Editing a nanobody against a DUF6894 domain-containing protein

The target is a DUF6894 domain-containing protein from the Rhizobium/Agrobacterium group: MPGYYFHVRIDGALQADIEGMDLPTHTAALEEAILGAREIVADRVRNGEEIGSEQFKVVDEDGTTIHVLPFRSVLCLRD

The starting nanobody, numbered sequentially along its chain: QVQLQESGGGLVQAGGSLRLSCAASGTTSSITKMGWYRQAPGKEREFVATIMIAGGTNYADSVKGRFTISRDNAKNTVYLQMNSLKPEDTAVYYCAVRSLDPDDGTYWGQGTQVTVSS

The predicted pose of the binder on its target:
Amino acid sequence: MPGYYFHVRIDGALQADIEGMDLPTHTAALEEAILGAREIVADRVRNGEEIGSEQFKVVDEDGTTIHVLPFRSVLCLRD
Amino acid sequence: QVQLQESGGGLVQAGGSLRLSCAASGTTSSITKMGWYRQAPGKEREFVATIMIAGGTNYADSVKGRFTISRDNAKNTVYLQMNSLKPEDTAVYYCAVRSLDPDDGTYWGQGTQVTVSS
Repeated sequence: MPGYYFHVRIDGALQADIEGMDLPTHTAALEEAILGAREIVADRVRNGEEIGSEQFKVVDEDGTTIHVLPFRSVLCLRD
Repeated sequence: QVQLQESGGGLVQAGGSLRLSCAASGTTSSITKMGWYRQAPGKEREFVATIMIAGGTNYADSVKGRFTISRDNAKNTVYLQMNSLKPEDTAVYYCAVRSLDPDDGTYWGQGTQVTVSS
């Protein structure tokens, strides 16, 4: 099963995901990032905490970035 | 700051089972994943298993099919069910959490000894 790495970028700094996760497809990796970001954002909102500039940088085994997902992008907001 | 409390280690015969627990407290809203690592005497600390906040898991090849990581979101607790234990699994097992703290991303427990006798 292919490996995917869920690095986190915060204000330009990168927290590397050393171990990664075995997932069957790029789509499954994107879904995992979305679900993870939703959980974090929901918990921060529940606790009255700020949602910052954090984003997942999803990278495959070859080192190719396949998704960049800002945590804020999982919110469905209207202007 | 995150504080970790491990439990569940001990002595067990080969082929037996143990369940490790690790409870996280403190600023738990920034935890992105939790996991288990182990260190045998004279060896480097090695990865055992991780679980992402959404529930996705990963395992070291040496434990796949024998160990299961799980979490209880309500208790901020991660578990490691270890079945079909082998003497080679003997080590100090460390709980670890990854946090979104820019200065220090990883918090470690004190470790719990697991000893598997032949």

All structures here are computed, and each change in binding reflects how a prediction model scores the variant's interface, with nothing measured.

1. What does Ser30→Asp do in the nanobody's CDR1 loop? Result: Computed binding is essentially unchanged, and the starting design remains the reference. Ser30 hydrogen-bonds to target Arg44. Aspartate turns this into a salt bridge but also brings negative charge close to target Glu49, so attraction and repulsion may cancel.

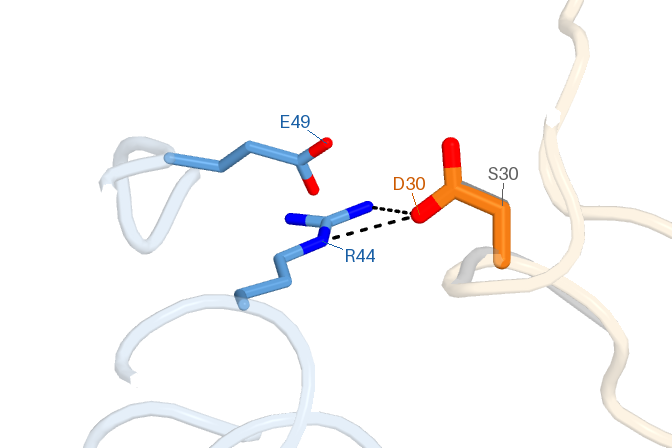
Ser30→Asp beside target Arg44 and Glu49, with the old side chain in gray, the new one in orange and target residues in blue. Throughout, dashed lines are the polar contacts of just the one model drawn; the discussion ignores those that don't recur across predictions.

2. How does Ala54→Gly, in CDR2, compare? Result: It is predicted to strengthen binding and becomes the reference. Ala54 rests against Leu35 on a target helix, whereas glycine only grazes Glu32, Leu35 and Gly36. Nanobody Tyr37 also stops packing against target Glu19. Lost contacts do not explain a gain, but removing the methyl group may let the loop settle more comfortably against the helix.

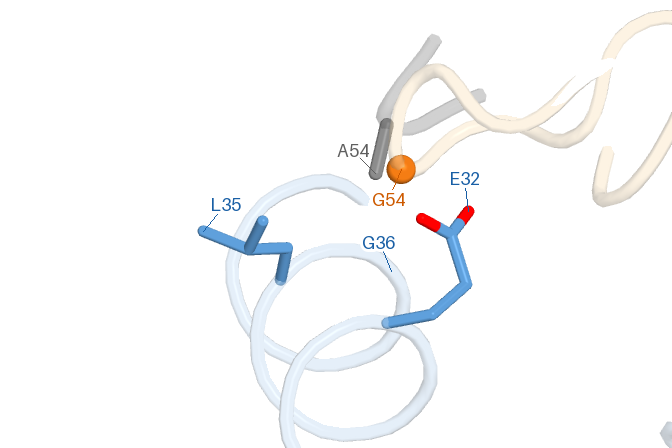
Ala54→Gly with target Glu32, Leu35 and Gly36.

3. What follows from Leu100→Lys in CDR3? Result: The edit is predicted to destabilize the complex severely and is dropped. Leu100 sits against a hydrophobic patch formed by target Val8, Ile10 and Phe71. With lysine, the model cannot place the nanobody reliably, so its new contacts are unknown. Putting a charge among these nonpolar side chains is the likely problem.

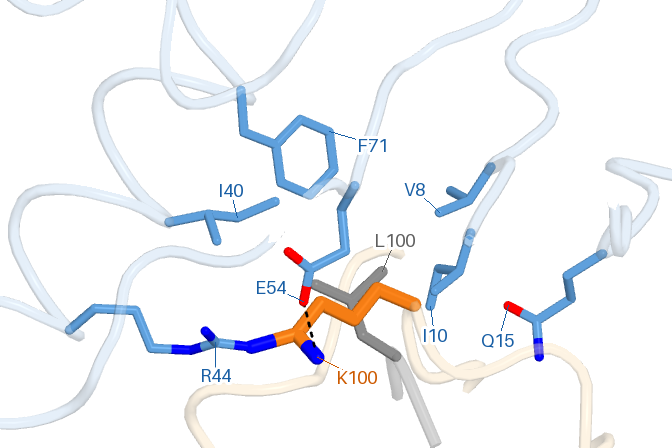
Leu100→Lys with target Val8, Ile10, Gln15, Ile40, Arg44, Glu54 and Phe71.

4. How does the design respond to Ser30→Asn in CDR1? Result: Expected affinity holds steady, so the reference stays. Asparagine hydrogen-bonds to target Arg44 just as serine does. One neutral polar side chain appears to serve as well as the other.

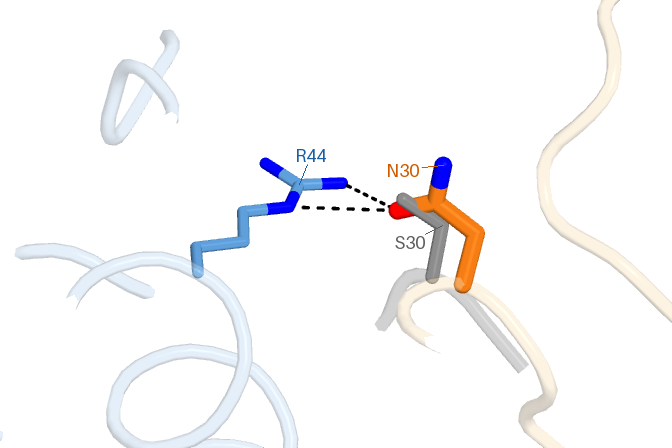
Ser30→Asn with target Arg44.

5. What is the effect of Gly105→Asn in CDR3? Result: The variant is level with the reference by the score and is not kept. Gly105 hardly reaches target Gln15, while asparagine lies against it. The added contact brings no evident benefit, suggesting that this position tolerates a side chain without needing one.

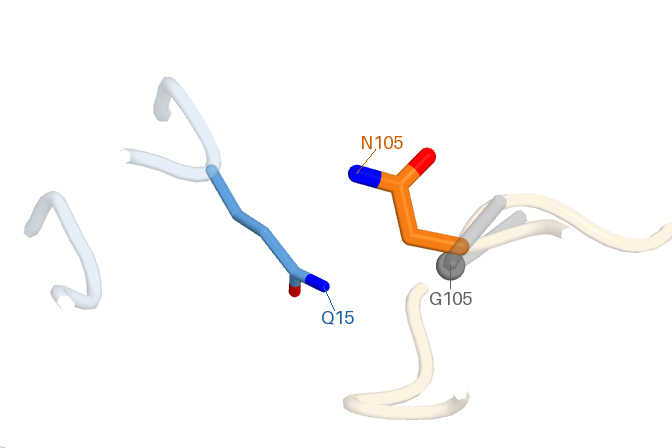
Gly105→Asn with target Gln15.

6. Where does Leu100→Val, in CDR3, leave the design? Result: Computed binding stays about the same, and leucine is retained. Valine keeps the contacts with target Val8, Ile10 and Phe71 and adds one with Glu54, while nanobody Tyr37 packs against target Glu19 again. Taken with the lysine variant, this suggests that the patch cares more about hydrophobic character than exact side-chain length.

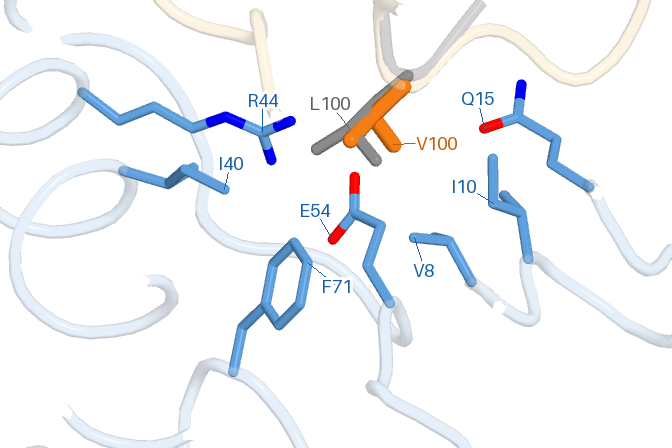
Leu100→Val with target Val8, Ile10, Gln15, Ile40, Arg44, Glu54 and Phe71.

7. What happens with Arg98→Leu in CDR3? Result: No clear change in affinity is expected, and the reference stands. Arg98 hydrogen-bonds to the backbone of target Ala16, a bond that leucine gives up to lie against Gln15. Elsewhere, nanobody Tyr37 and Pro102 gain packing on target Glu19 and Ile10, respectively. The new packing may offset the lost bond, or that bond may contribute little.

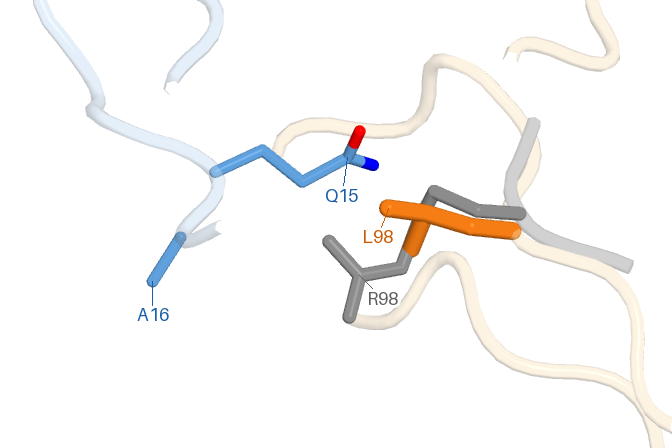
Arg98→Leu with target Gln15 and Ala16.

8. How does Ser30→Arg fare in CDR1? Result: Computed binding goes down, and the edit is discarded. In place of serine's hydrogen bond to target Arg44, arginine puts a second positive charge nearby. It does form a salt bridge with target Glu54, but this apparently fails to compensate. The tolerated serine, asparagine and aspartate can all accept a hydrogen bond from Arg44, which an arginine side chain cannot.

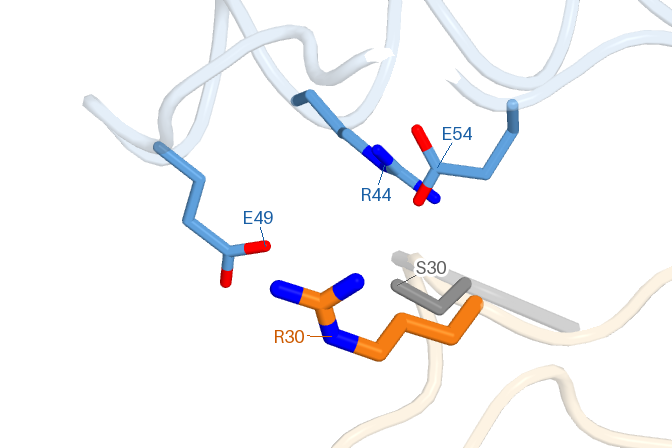
Ser30→Arg with target Arg44, Glu49 and Glu54.

9. What does Gly54→Tyr do in CDR2? Result: It is predicted to weaken binding sharply, so glycine stays. Where glycine only skims the helix, tyrosine presses against target Met21, Glu32, Leu35 and Gly36. The neighboring nanobody residue, Ile53, loses its contact with Gly36. The ring probably crowds the loop out of its preferred position, so touching more of the target need not mean fitting it better.

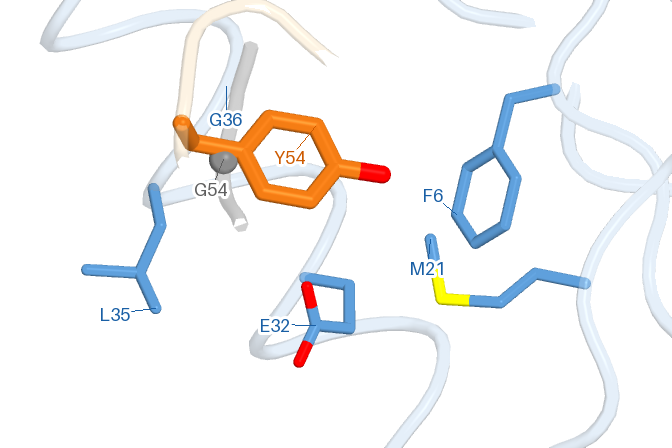
Gly54→Tyr with target Phe6, Met21, Glu32, Leu35 and Gly36.

10. What about Gly55→Ser, one position along in CDR2? Result: This variant is inferior by the score and is set aside. Both residues make only glancing contact with target Glu32, so the contacts leave the decline unexplained. The loop may need a backbone shape that glycine adopts more easily than serine.

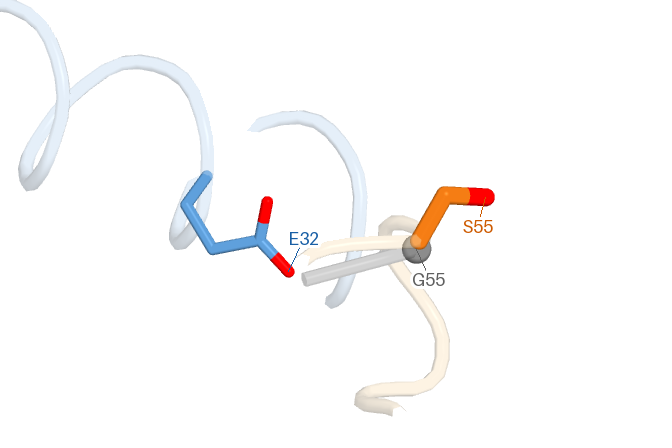
Gly55→Ser with target Glu32.

11. What comes of Lys33→Pro in CDR1? Result: The edit is expected to reduce affinity greatly and is not carried forward. Lys33 forms salt bridges with Asp17 and Glu19 in an acidic target loop, whereas proline makes no lasting target contact. Nanobody Arg98 picks up a salt bridge to Asp17, but Ser30 loses its hydrogen bond to target Arg44 and Leu100 loses contact with target Ile10. Both the missing charge and proline's constrained backbone could contribute, and this variant cannot separate them.

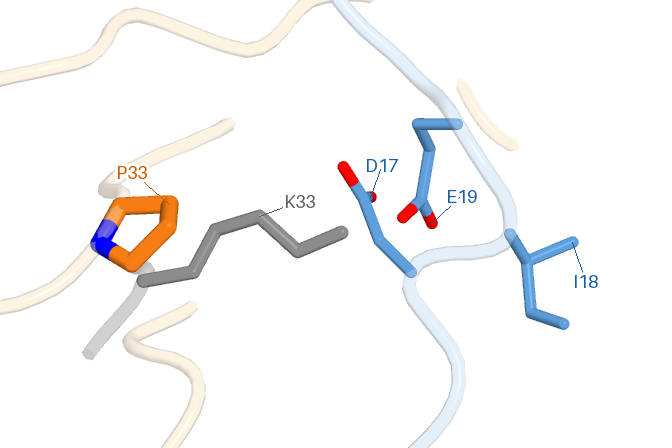
Lys33→Pro with target Asp17, Ile18 and Glu19.

12. How does Asn58→His in CDR2 compare? Result: Predicted binding is much as before, so asparagine remains. Asn58 hydrogen-bonds to the backbone of target Glu19 and Gly20 and lies against Met21. Histidine keeps the Glu19 bond, trades the Gly20 bond for one to Asp22, and packs along Glu19, Gly20 and Met21. The two polar side chains seem to offer comparable ways of holding this loop.

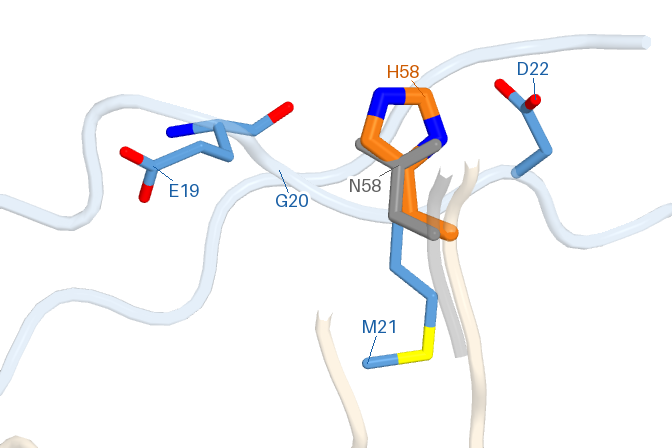
Asn58→His with target Glu19, Gly20, Met21 and Asp22.

13. What is the effect of Thr32→Gly in CDR1? Result: Computed binding falls steeply, and the reference is unchanged. Thr32 only brushes target Ile40, yet with glycine the model finds no dependable arrangement for the complex. So light a contact does not account for the loss. Threonine may instead help shape CDR1, including the placement of neighboring Lys33.

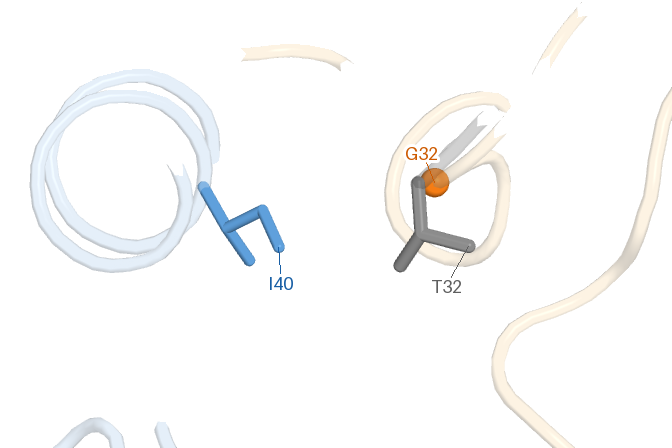
Thr32→Gly with target Ile40.

14. How does the design respond to Gly54→Asn in CDR2? Result: The complex is predicted to be strongly destabilized, and the edit is rejected. Going beyond glycine's faint contacts, asparagine hydrogen-bonds to both the backbone and side chain of target Glu32 and packs against Leu35 and Gly36. Nanobody Tyr37 regains packing on target Glu19, but the backbone of nanobody Gly56 loses its hydrogen bond to Glu32. The new bonds probably come at the expense of the loop's close fit.

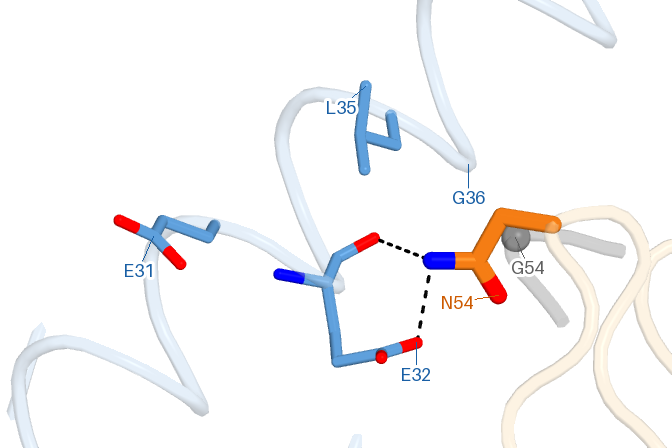
Gly54→Asn with target Glu31, Glu32, Leu35 and Gly36.

15. What does Met52→Phe do in CDR2? Result: It is expected to enhance affinity, and this variant, which also carries Ala54→Gly, becomes the reference. Met52 packs against target Phe6 and Met21. Phenylalanine keeps both contacts and also reaches target Glu32 and Phe56. Its broad, rigid ring likely fills this largely hydrophobic site more completely and suits the aromatic residues there.

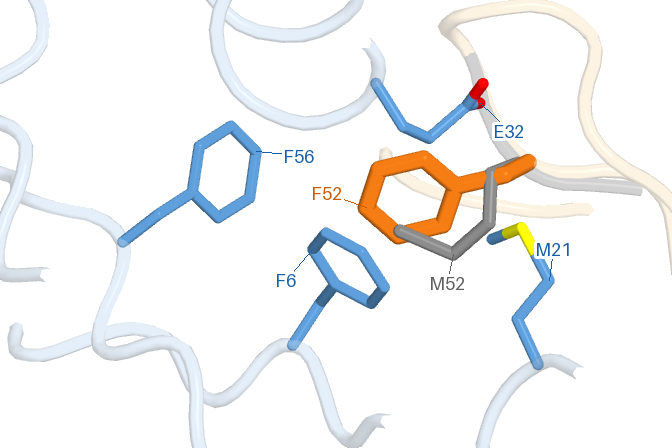
Met52→Phe with target Phe6, Met21, Glu32 and Phe56.

16. Where does Gly54→Asp, in CDR2, leave the design? Result: The variant is far inferior by the score, so glycine is kept. Aspartate packs against target Leu35, which glycine only grazes, and nanobody Thr50 gains contact with target Glu19. However, nanobody Ile53 comes away from target Ile40, Arg98 stops packing on target Gln15, and Lys75 loses its salt bridge to target Glu39. Negative charge may be unwelcome beside this acidic helix, but lack of room better explains why alanine, tyrosine and asparagine also trail glycine.

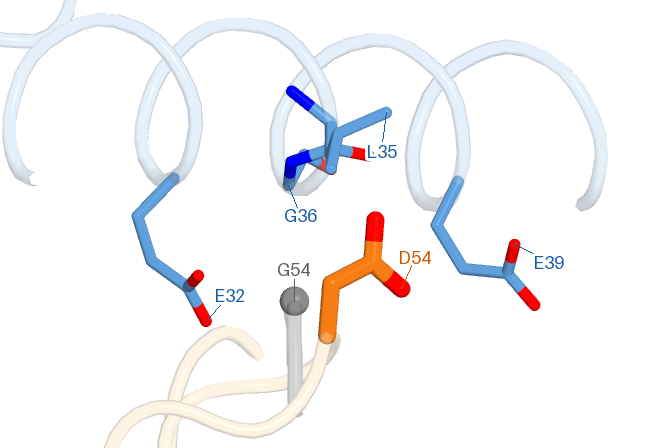
Gly54→Asp with target Glu32, Leu35, Gly36 and Glu39.

17. What does Ser30→Asn do in CDR1 now that Phe52 is present? Result: Once again computed binding hardly moves, and serine stays. Either residue hydrogen-bonds to target Arg44, so the change in CDR2 does not appear to alter what this position needs.

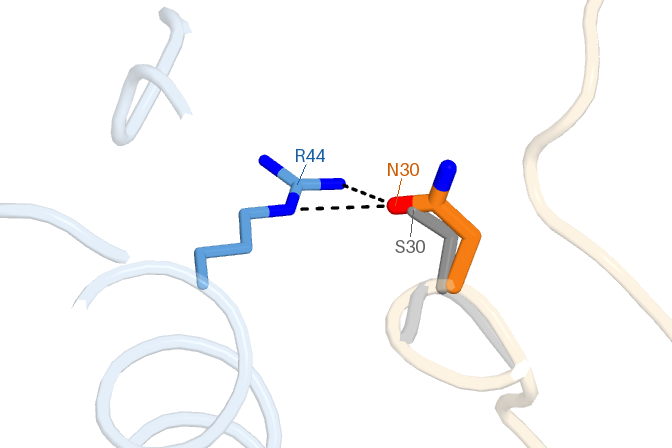
Ser30→Asn in the Phe52 design, with target Arg44.

18. What follows from Asp103→Glu in CDR3? Result: The variant and the reference are about equal by the score, and the edit is not adopted. Neither acidic side chain holds a persistent contact with the target, which probably explains the indifference. The backbone hydrogen bond from nanobody Ser99 to target Gln15 disappears without evident cost.

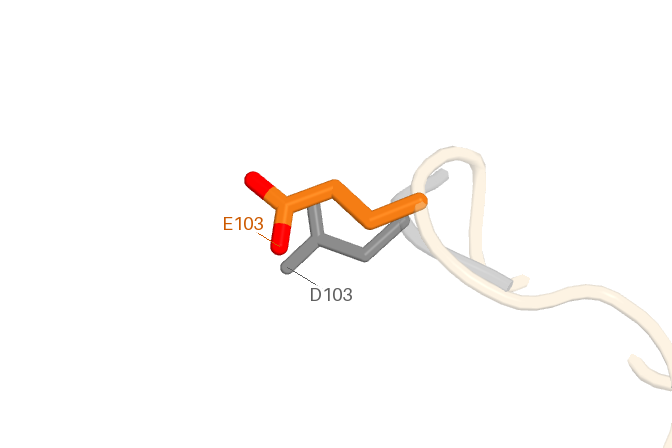
Asp103→Glu, with no target residue near enough to be drawn.

The best design overall carries Met52→Phe/Ala54→Gly. It is predicted to bind much more strongly than the starting nanobody, although confidence in its modelled interface is only moderate.

Its sequence is: QVQLQESGGGLVQAGGSLRLSCAASGTTSSITKMGWYRQAPGKEREFVATIFIGGGTNYADSVKGRFTISRDNAKNTVYLQMNSLKPEDTAVYYCAVRSLDPDDGTYWGQGTQVTVSS

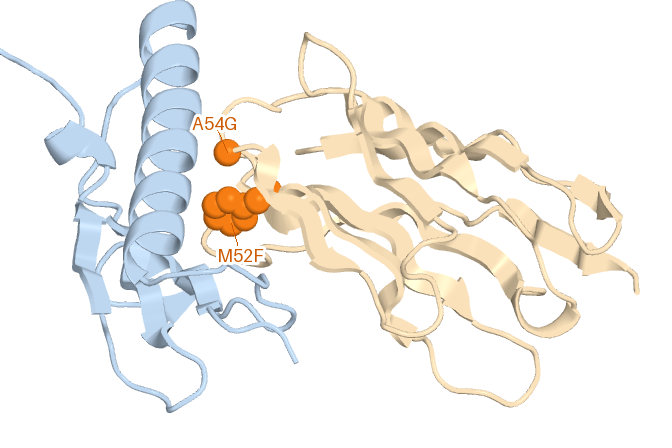
The final complex, with the target in pale blue, the nanobody in pale orange and side chains that differ from the start as orange spheres.

For this target, the predictions favor hydrophobic side chains at two nanobody positions. Position 52 does better with phenylalanine than methionine against target Phe6, Met21 and Phe56. Position 100 takes leucine or valine against target Val8, Ile10 and Phe71, and lysine should be avoided there. Along the target helix, the favored CDR2 has Ile53 lying on Gly36, Glu39 and Ile40, followed by glycines at 54 and 55. Every side chain tried at those two positions lowers computed binding, even when it adds contacts. In the final model, the backbones of nanobody Gly55 and Gly56 hydrogen-bond to target Glu32.

Among the polar contacts, the predictions favor keeping Lys33 opposite target Asp17 and Glu19, with Thr32 beside it, and avoiding proline at 33 or glycine at 32. Position 30 suits a small hydrogen-bond acceptor facing target Arg44, and arginine is disfavored. Position 58 accepts asparagine or histidine along the target's Glu19 to Asp22 loop, while positions 98, 103 and 105 tolerate the one edit tried at each. The final model also has framework Tyr37 and Phe47 contacting target Glu19, and Lys64 and Lys75 pairing with target Asp22 and Glu39, respectively, though no variant tests these directly.